Target, a virulence factor domain-containing protein from Pseudomonadota (possibly a single domain of it): MEKVIVCWRDVPAQVIIKHRRKRATVELSERFQKAIDKAAMRAGKADSDAYMEDWCRRSSPHAGVGSLEDIAKNVADSIESDYSDDVLSKMVADVGYRVR

Starting binder, a 123-residue nanobody: QVQLQESGGGLVQAGSSLRLACAATGSISGLALVGWYRQAPGKQRGMVAIIRRSGLISYADSVKGRFTISRDNAKNTVYLQMNSLKPEDTATYYCHAMMLPGEDDDNLTRDYWGQGTQVTVSS

Co-folded model of the target and the binder:
């Protein structure tokens, strides 16, 4: 099965789990979308076309057990834990990029 | 797929008000922004107002102070309150939505347009 993370630059927004012809989508909490929009304003990319240029998908093979919905929720919970408010604040200051 | 249905256009005299509504239906969980654009004959389509998923709003300079965009999330509807209308506001008004890039999206169809509603402001 496949895991797809929908991001604006490095900031995640959605988790999608695909298997065969089925999928499950989980939205990350509102703080991620707020961070994305703040980063876009800071980057000078708040205009509609400029904003959409930096949306991307990151796909990888994924192994999990249970329903697609449960797998997507578990991935989303892991992302919620990995991206503290402090991490997101730093990413906003770095205009949507995680430290490289 | 997302479908957008505009309503509220019409013919009014200068100084009047109108409220446009844009109802969104379909696969709406991934909306990144919704807004209003307008096009007068012989002119390019231009942004009027947009509201982003976070609630961040942008207006064109020509409508600031006269137009207000708002959102009702329970109804998946975005409104444009247009006050102090001028003949220069005469145009076809289009609802516009942009989607997050979902995995089975036809990745190339990330923006959706309504059919448009005519606003005509007579002097």
């Amino acid at each position: 099965m496949e895991k797809v993370i929908v991001c604006w630059r490095d900031v995640p927004a959605q988790v999608i789990i695909k298997h065969r012809r089925k999928r499950a989508t989980v939205e990350l909490s509102e703080r991620f979308q707020k961070a994305i929009d703040k980063a876009a304003m800071r980057a000078g990319k708040a205009d509609s076309d400029a904003y959409m240029e930096d949306w991307c998908r990151r796909s990888s093979p994924h192994a999990g057990v249970g329903s697609l919905e449960d797998i997507a929720k578990n991935v989303a919970d892991s992302i919620e834990s990995d991206y503290s408010d402090d991490v997101l604040s730093k990413m906003v200051a770095d205009v949507g990029y995680r430290v490289r | 797929q997302v479908q957008l249905q505009e309503s509220g256009g019409g013919l009014v005299q200068a100084g009047s008000s109108l409220r446009l509504a844009c109802a969104a239906t379909g696969s709406i969980s991934g909306l990144a922004l919704v807004g209003w654009y307008r096009q007068a004959p012989g002119k390019q389509r231009g942004m009027v107002a947009i509201i982003r998923r976070s609630g961040l709003i942008s207006y064109a300079d020509s409508v600031k102070g006269r137009f207000t965009i708002s959102r009702d999330n329970a109804k998946n509807t975005v409104y444009l309150q247009m006050n102090s209308l001028k003949p220069e506001d005469t145009a076809t008004y289009y609802c516009h939505a942009m989607m997050l890039p979902g995995e089975d999206d036809d990745n190339l169809t990330r923006d959706y347009w309504g059919q448009g509603t005519q606003v005509t402001v007579s002097s």

The site has a helical part, including the target's Gln33, Lys34, Asp37, Met41, Ser48, Tyr51 and Met52, with Ala46 and Asp47 in a loop. Its strands contribute Val6, Gln14, Lys18, Arg23, Glu27 and Trp55 to Arg57. The starting binder sets CDR1 and CDR2 mainly against the helices and extends CDR3 across the strands. Residues are numbered sequentially along each chain, not by an antibody scheme. All structures and binding effects described here are computed predictions, not experimental measurements.

Trial 1 makes the CDR2 swap R53S, which is predicted to be deleterious. The binder's Arg53 forms a salt bridge with the target's Glu27 and lies against its Gln33. The serine variant cannot be placed reliably, so its contacts are unknown, but a short, uncharged side chain could not reproduce that bridge. The starting design remains the running best.

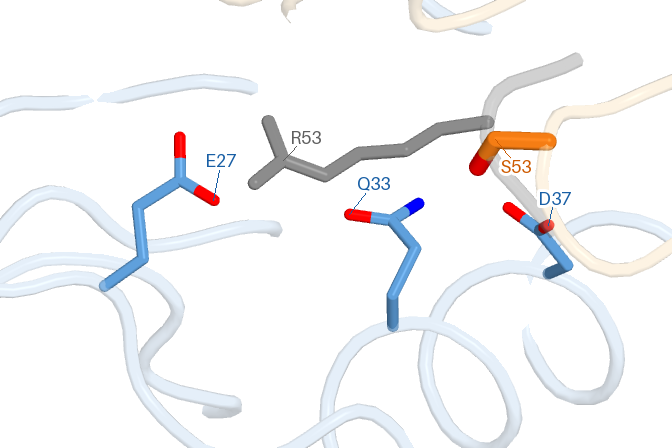
R53S with target Glu27, Gln33 and Asp37; in the close-ups, the old side chain is gray, the new one orange and the target's residues blue. The close-ups each come from a single predicted structure, whose polar contacts are dashed; the discussion ignores those that don't recur across predictions.

Trial 2, A32L in CDR1, gives a better predicted binder. Alanine only grazes the target's Tyr51 and Met52, whereas leucine packs against its Tyr51 and Trp55, probably burying more of this aromatic surface. Elsewhere, the binder's Asp106 gains a salt bridge to target Lys18, while its Glu103 loses one to target Arg23. The swap is carried forward.

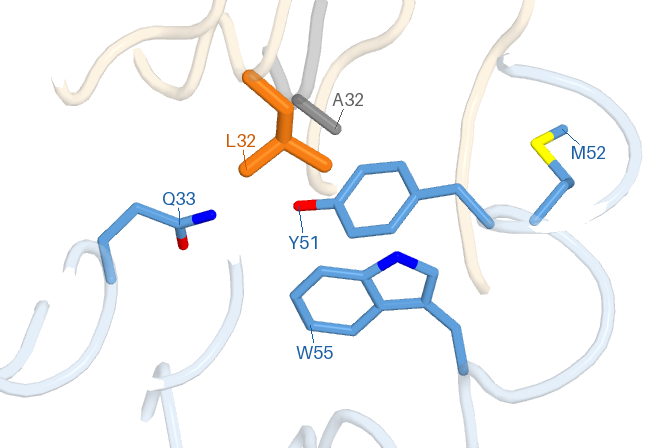
A32L with target Gln33, Tyr51, Met52 and Trp55.

Trial 3 introduces L100Y in CDR3 and is predicted to be neutral. Tyrosine keeps leucine's contacts with the target's Gln14 and Trp55 and adds a hydrogen bond to its Gln33. An added polar contact may only repay the cost of displacing water. Leucine stays.

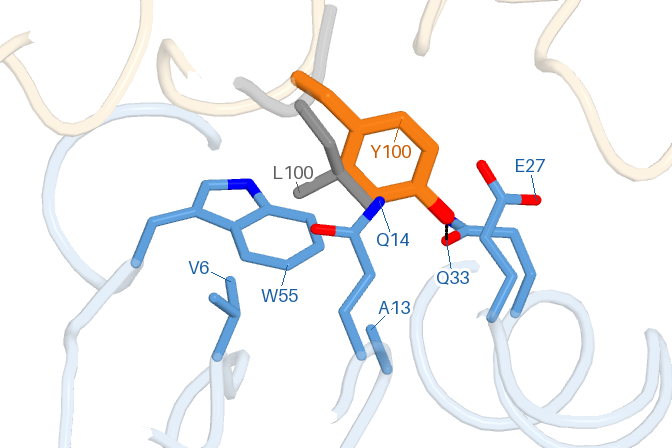
L100Y with nearby target residues, including Gln14, Gln33 and Trp55.

In trial 4, the CDR2 swap S54R is expected to reduce affinity greatly. The binder's Ser54 nestles against target Lys34 and Asp37, hydrogen bonding to the aspartate through both backbone and side chain. No dependable pose emerges with arginine, which is probably too bulky this close to the helix, despite the acidic neighbour. Serine is retained.

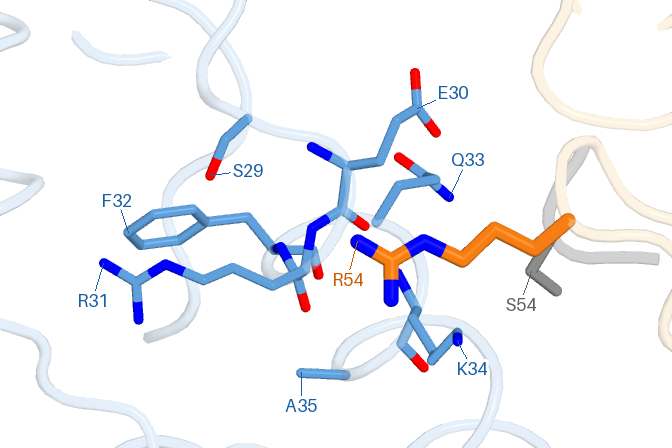
S54R laid onto the earlier design's pose, with target residues Ser29 to Ala35.

Trial 5, D106G in CDR3, leaves predicted affinity essentially unchanged. The binder's Asp106 makes salt bridges with target Lys18 and Arg23 and a backbone hydrogen bond to target Arg57; glycine merely brushes Arg57. These charge pairs apparently contribute little, perhaps because water competes for them. The swap is not adopted.

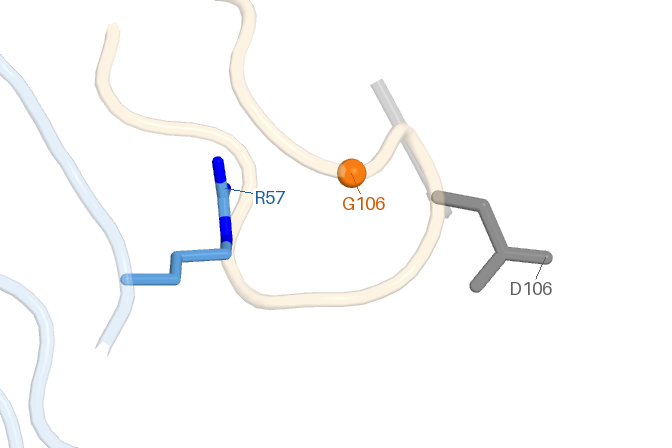
D106G near target Arg57, with the old binder laid onto the new pose.

Trial 6 tests H96Q at the base of CDR3, with no predicted gain or loss. Histidine and glutamine both hydrogen bond to the target's Ser48, so a polar side chain of similar reach seems to serve equally well. Histidine remains.

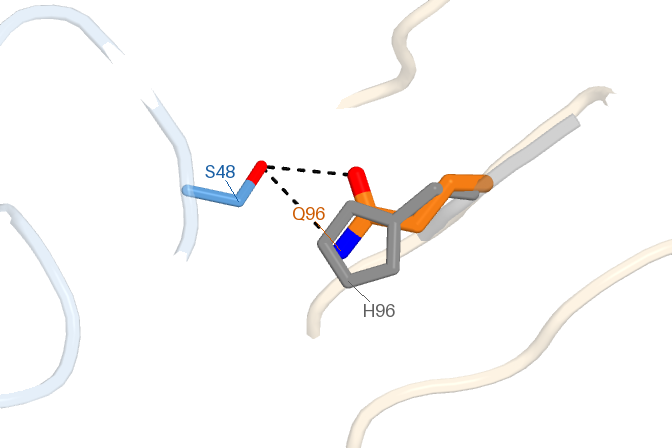
H96Q beside target Ser48.

In trial 7, the CDR3 swap E103Y is level with the running best by the score. The binder's Glu103 by now only skims target Thr25, and tyrosine finds no lasting partner, so there seems to be little interaction to lose or improve. The binder's Arg53 also stops packing against target Gln33. Glutamate is kept.

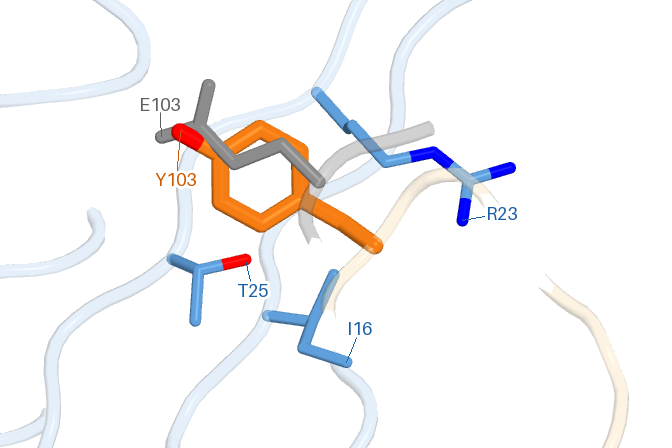
E103Y with target Ile16, Arg23 and Thr25.

Trial 8 brings N107P into CDR3 and is expected to enhance affinity. Asparagine makes a backbone hydrogen bond to the target's Arg57, which proline hardly contacts, and the binder's Asp106 loses its bonds to target Lys18, Arg23 and Arg57. In exchange, binder Asp104 pairs with target Lys18, and binder Leu100 reaches target Val6. Proline's own contacts do not explain the gain; its ring may restrain the loop in a favorable shape. This variant becomes the running best.

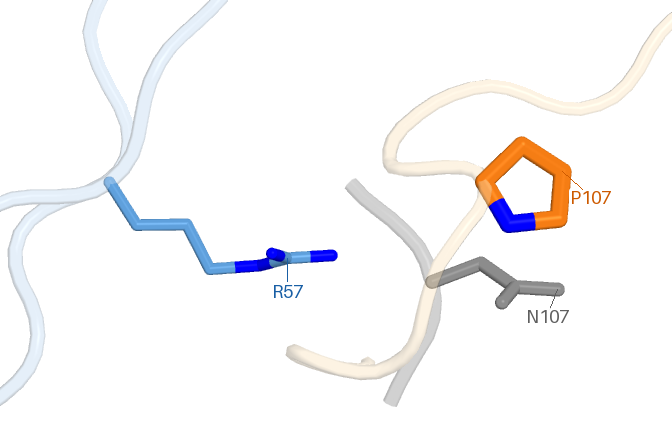
N107P beside target Arg57.

Trial 9 combines R52L and S58N in CDR2, and the pair is superior by the score. Binder position 52 gives up arginine's hydrogen bond to the backbone of target Ala46, keeps contact with target Asp37 and, as leucine, adds target Met41. At position 58, serine lies at the fringe of the target's Met41 and Ala46, while asparagine packs against both and takes over the backbone bond. The framework's Tyr37 also gains a hydrogen bond to target Asp47 and loses one to target Ser48. Covering the nonpolar methionine while preserving the Ala46 bond may account for the gain, but neither swap can be credited alone. Both are carried forward.

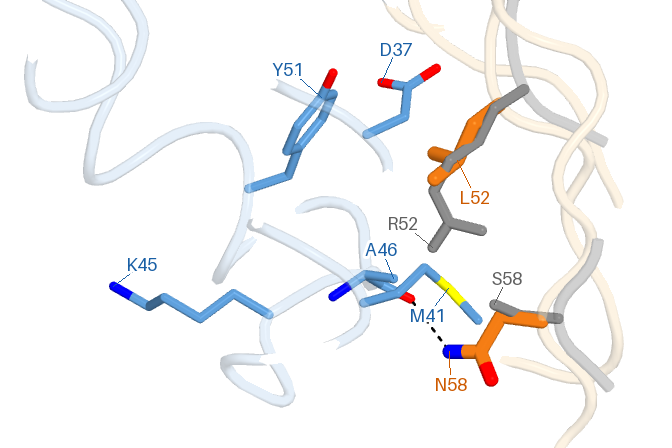
R52L and S58N with nearby target residues, including Asp37, Met41 and Ala46.

Trial 10 pairs R53M in CDR2 with L108I in CDR3, giving a much poorer predicted binder. Methionine preserves arginine's contact with target Gln33 and its backbone bond to target Asp37, but forfeits the salt bridge to target Glu27. Isoleucine, like leucine, rests on the target's Trp55, Cys56 and Arg57. The binder's Tyr37 also loses its bond to target Asp47. The missing charge is a plausible cause, in keeping with trial 1, although the two swaps are not separated. Neither is kept.

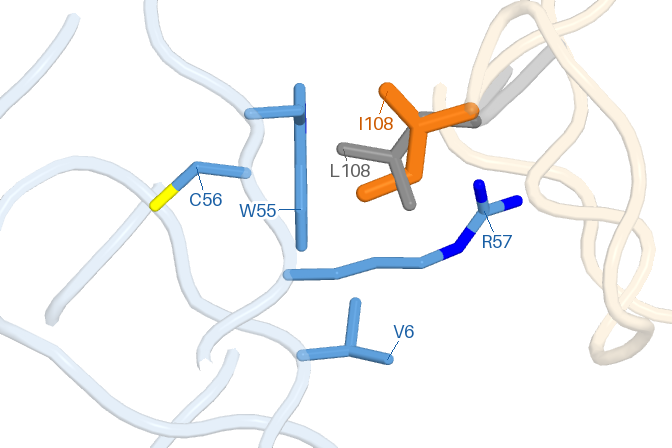
L108I with target Val6, Trp55, Cys56 and Arg57.

In trial 11, the CDR3 swap H96R is inferior by the score. Histidine packs against and hydrogen bonds to target Ser48, whereas arginine makes only glancing contact with target Asp47 and Met52. Despite some new contacts elsewhere, the binder's Tyr37 and Asn58 lose their hydrogen bonds to the target's Ala46 to Ser48 stretch. Since glutamine is tolerated, arginine's length or charge probably disturbs this network. Histidine stays.

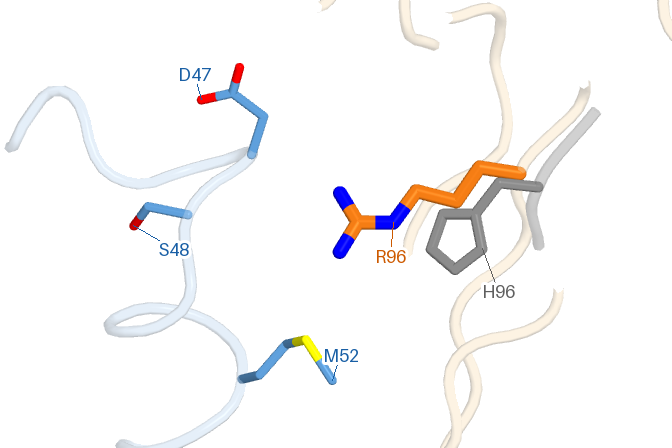
H96R with target Asp47, Ser48 and Met52.

Trial 12, S54G in CDR2, is expected to reduce affinity. Glycine makes backbone hydrogen bonds to the target's Lys34 and Asp37, but lacks serine's packing and its side-chain bond to Asp37. Together with trial 4, this suggests that the position needs a side chain that is small and able to donate a hydrogen bond. The running best is unchanged.

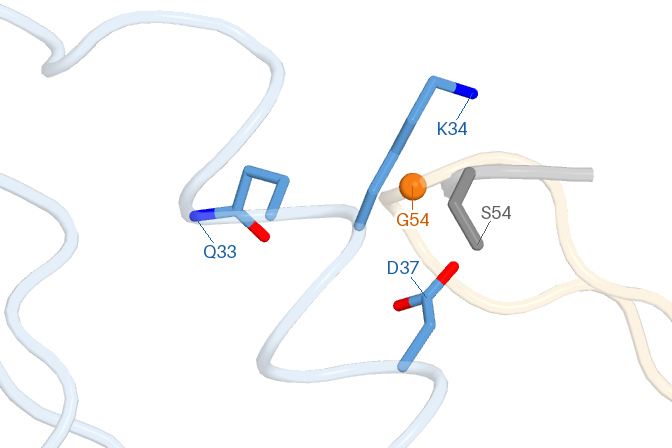
S54G with target Gln33, Lys34 and Asp37.

Trial 13 places I50H in CDR2 and is predicted to be strongly deleterious. Isoleucine makes only marginal contact with target Ala46 and Asp47. Histidine presses against target Ser48, while binder Leu52 loses target Met41 and binder Asn58 loses its bond to target Ala46. The polar ring may fit poorly here and displace its neighbours. Isoleucine is retained.

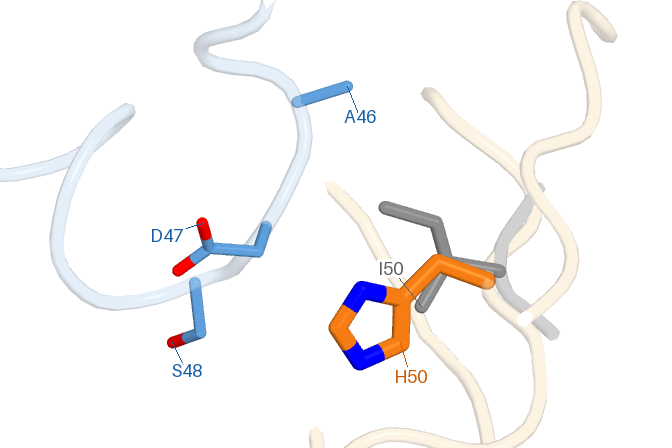
I50H with target Ala46, Asp47 and Ser48.

In trial 14, the CDR3 swap M98L is predicted to be beneficial. Methionine contacts the target's Ser48 and Met52, and leucine only Met52. Farther along the loop, however, binder Gly102 gains a backbone hydrogen bond to target Thr25, binder Asp106 a salt bridge to target Arg57, and binder Leu108 contact with target Val6. The shorter, less flexible side chain may let CDR3 settle better on the strands. The swap joins the running best.

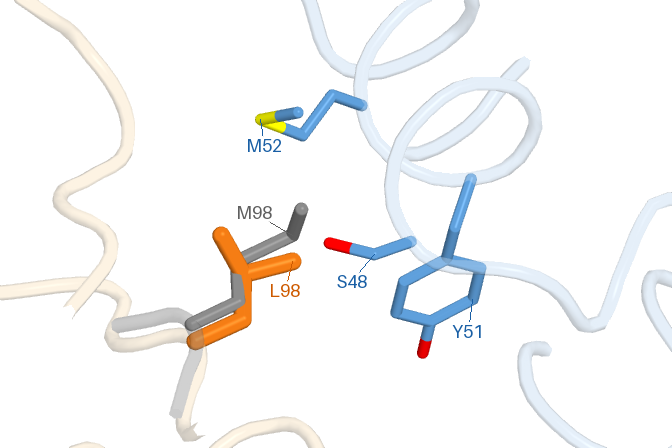
M98L with target Ser48, Tyr51 and Met52.

Trial 15, L108P in CDR3, is predicted to be neutral. Proline keeps leucine's packing against the target's Val6, Trp55 and Cys56, though not Arg57. The binder's Asp104 loses its bonds to target Arg23 and Arg57, while packing is both gained and lost elsewhere. Either nonpolar residue apparently covers this patch adequately, and leucine remains.

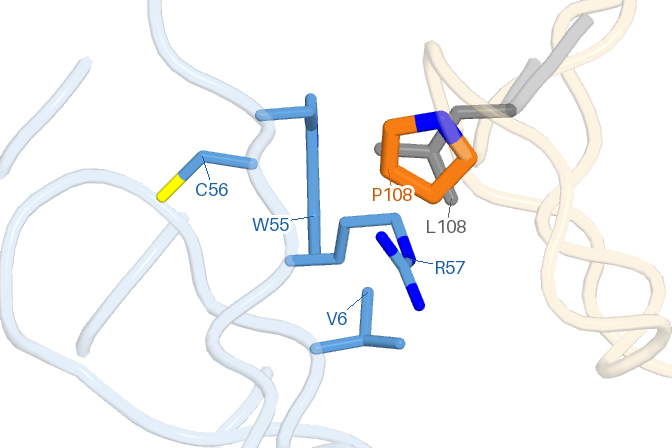
L108P with target Val6, Trp55, Cys56 and Arg57.

Trial 16 makes the CDR2 swap R53T and yields a poorer predicted binder. The binder's Arg53 now bridges both Glu27 and Glu30 of the target and bonds to its Asp37 through the backbone. Threonine retains only the contact with target Gln33. As with serine and methionine, the likely deficit is a positive charge within reach of the glutamates. Arginine is kept.

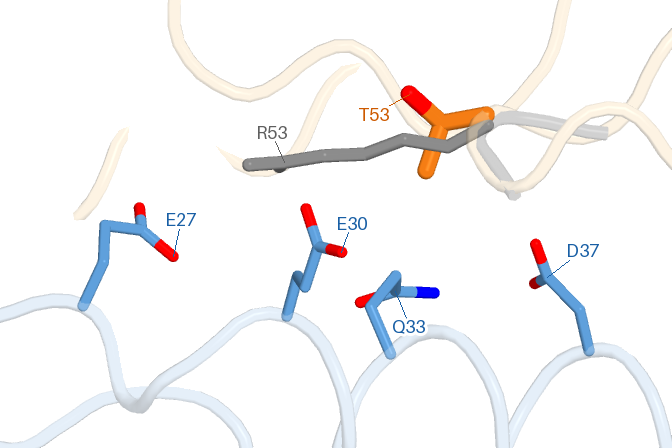
R53T with target Glu27, Glu30, Gln33 and Asp37.

The best design overall is that of trial 14, carrying A32L, R52L, S58N, M98L and N107P. It is a far better predicted binder than the starting nanobody, and its interface is modelled with confidence.

Final binder: QVQLQESGGGLVQAGSSLRLACAATGSISGLLLVGWYRQAPGKQRGMVAIILRSGLINYADSVKGRFTISRDNAKNTVYLQMNSLKPEDTATYYCHALMLPGEDDDPLTRDYWGQGTQVTVSS

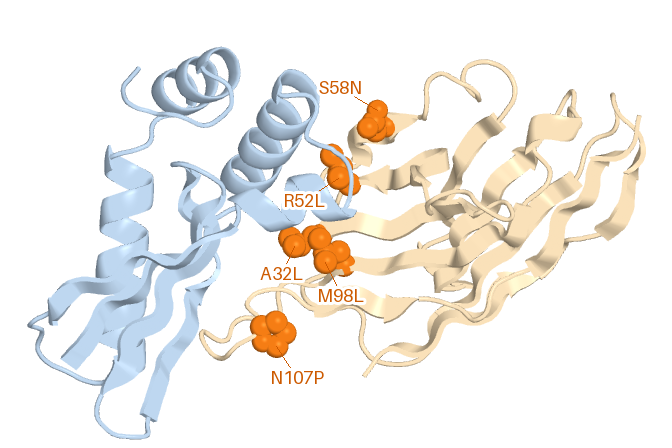
The whole final complex, with the target pale blue, the binder pale orange and side chains that differ from the start as orange spheres.

The predictions favor a binder that holds the target's acidic helix through CDR2, with a long, positive side chain at binder position 53 for target Glu27 and Glu30, and a small hydroxyl at 54 for target Asp37. They favor leucine at binder positions 32 and 98 against the target's Tyr51, Met52 and Trp55, and nonpolar residues at 100 and 108 over its Val6 and Trp55. Binder Leu52 and Asn58, tested only together, cover target Met41 and engage the Ala46 backbone. Binder position 96 suits a medium-sized polar partner for target Ser48, and 107 suits proline. CDR3 aspartates complement the target's Lys18, Arg23 and Arg57, although the acidic side chains at binder positions 103 and 106 appear dispensable where tested. The changes to avoid, on these predictions, are loss of the charge at binder position 53, arginine or glycine at 54, arginine at 96 and histidine at 50.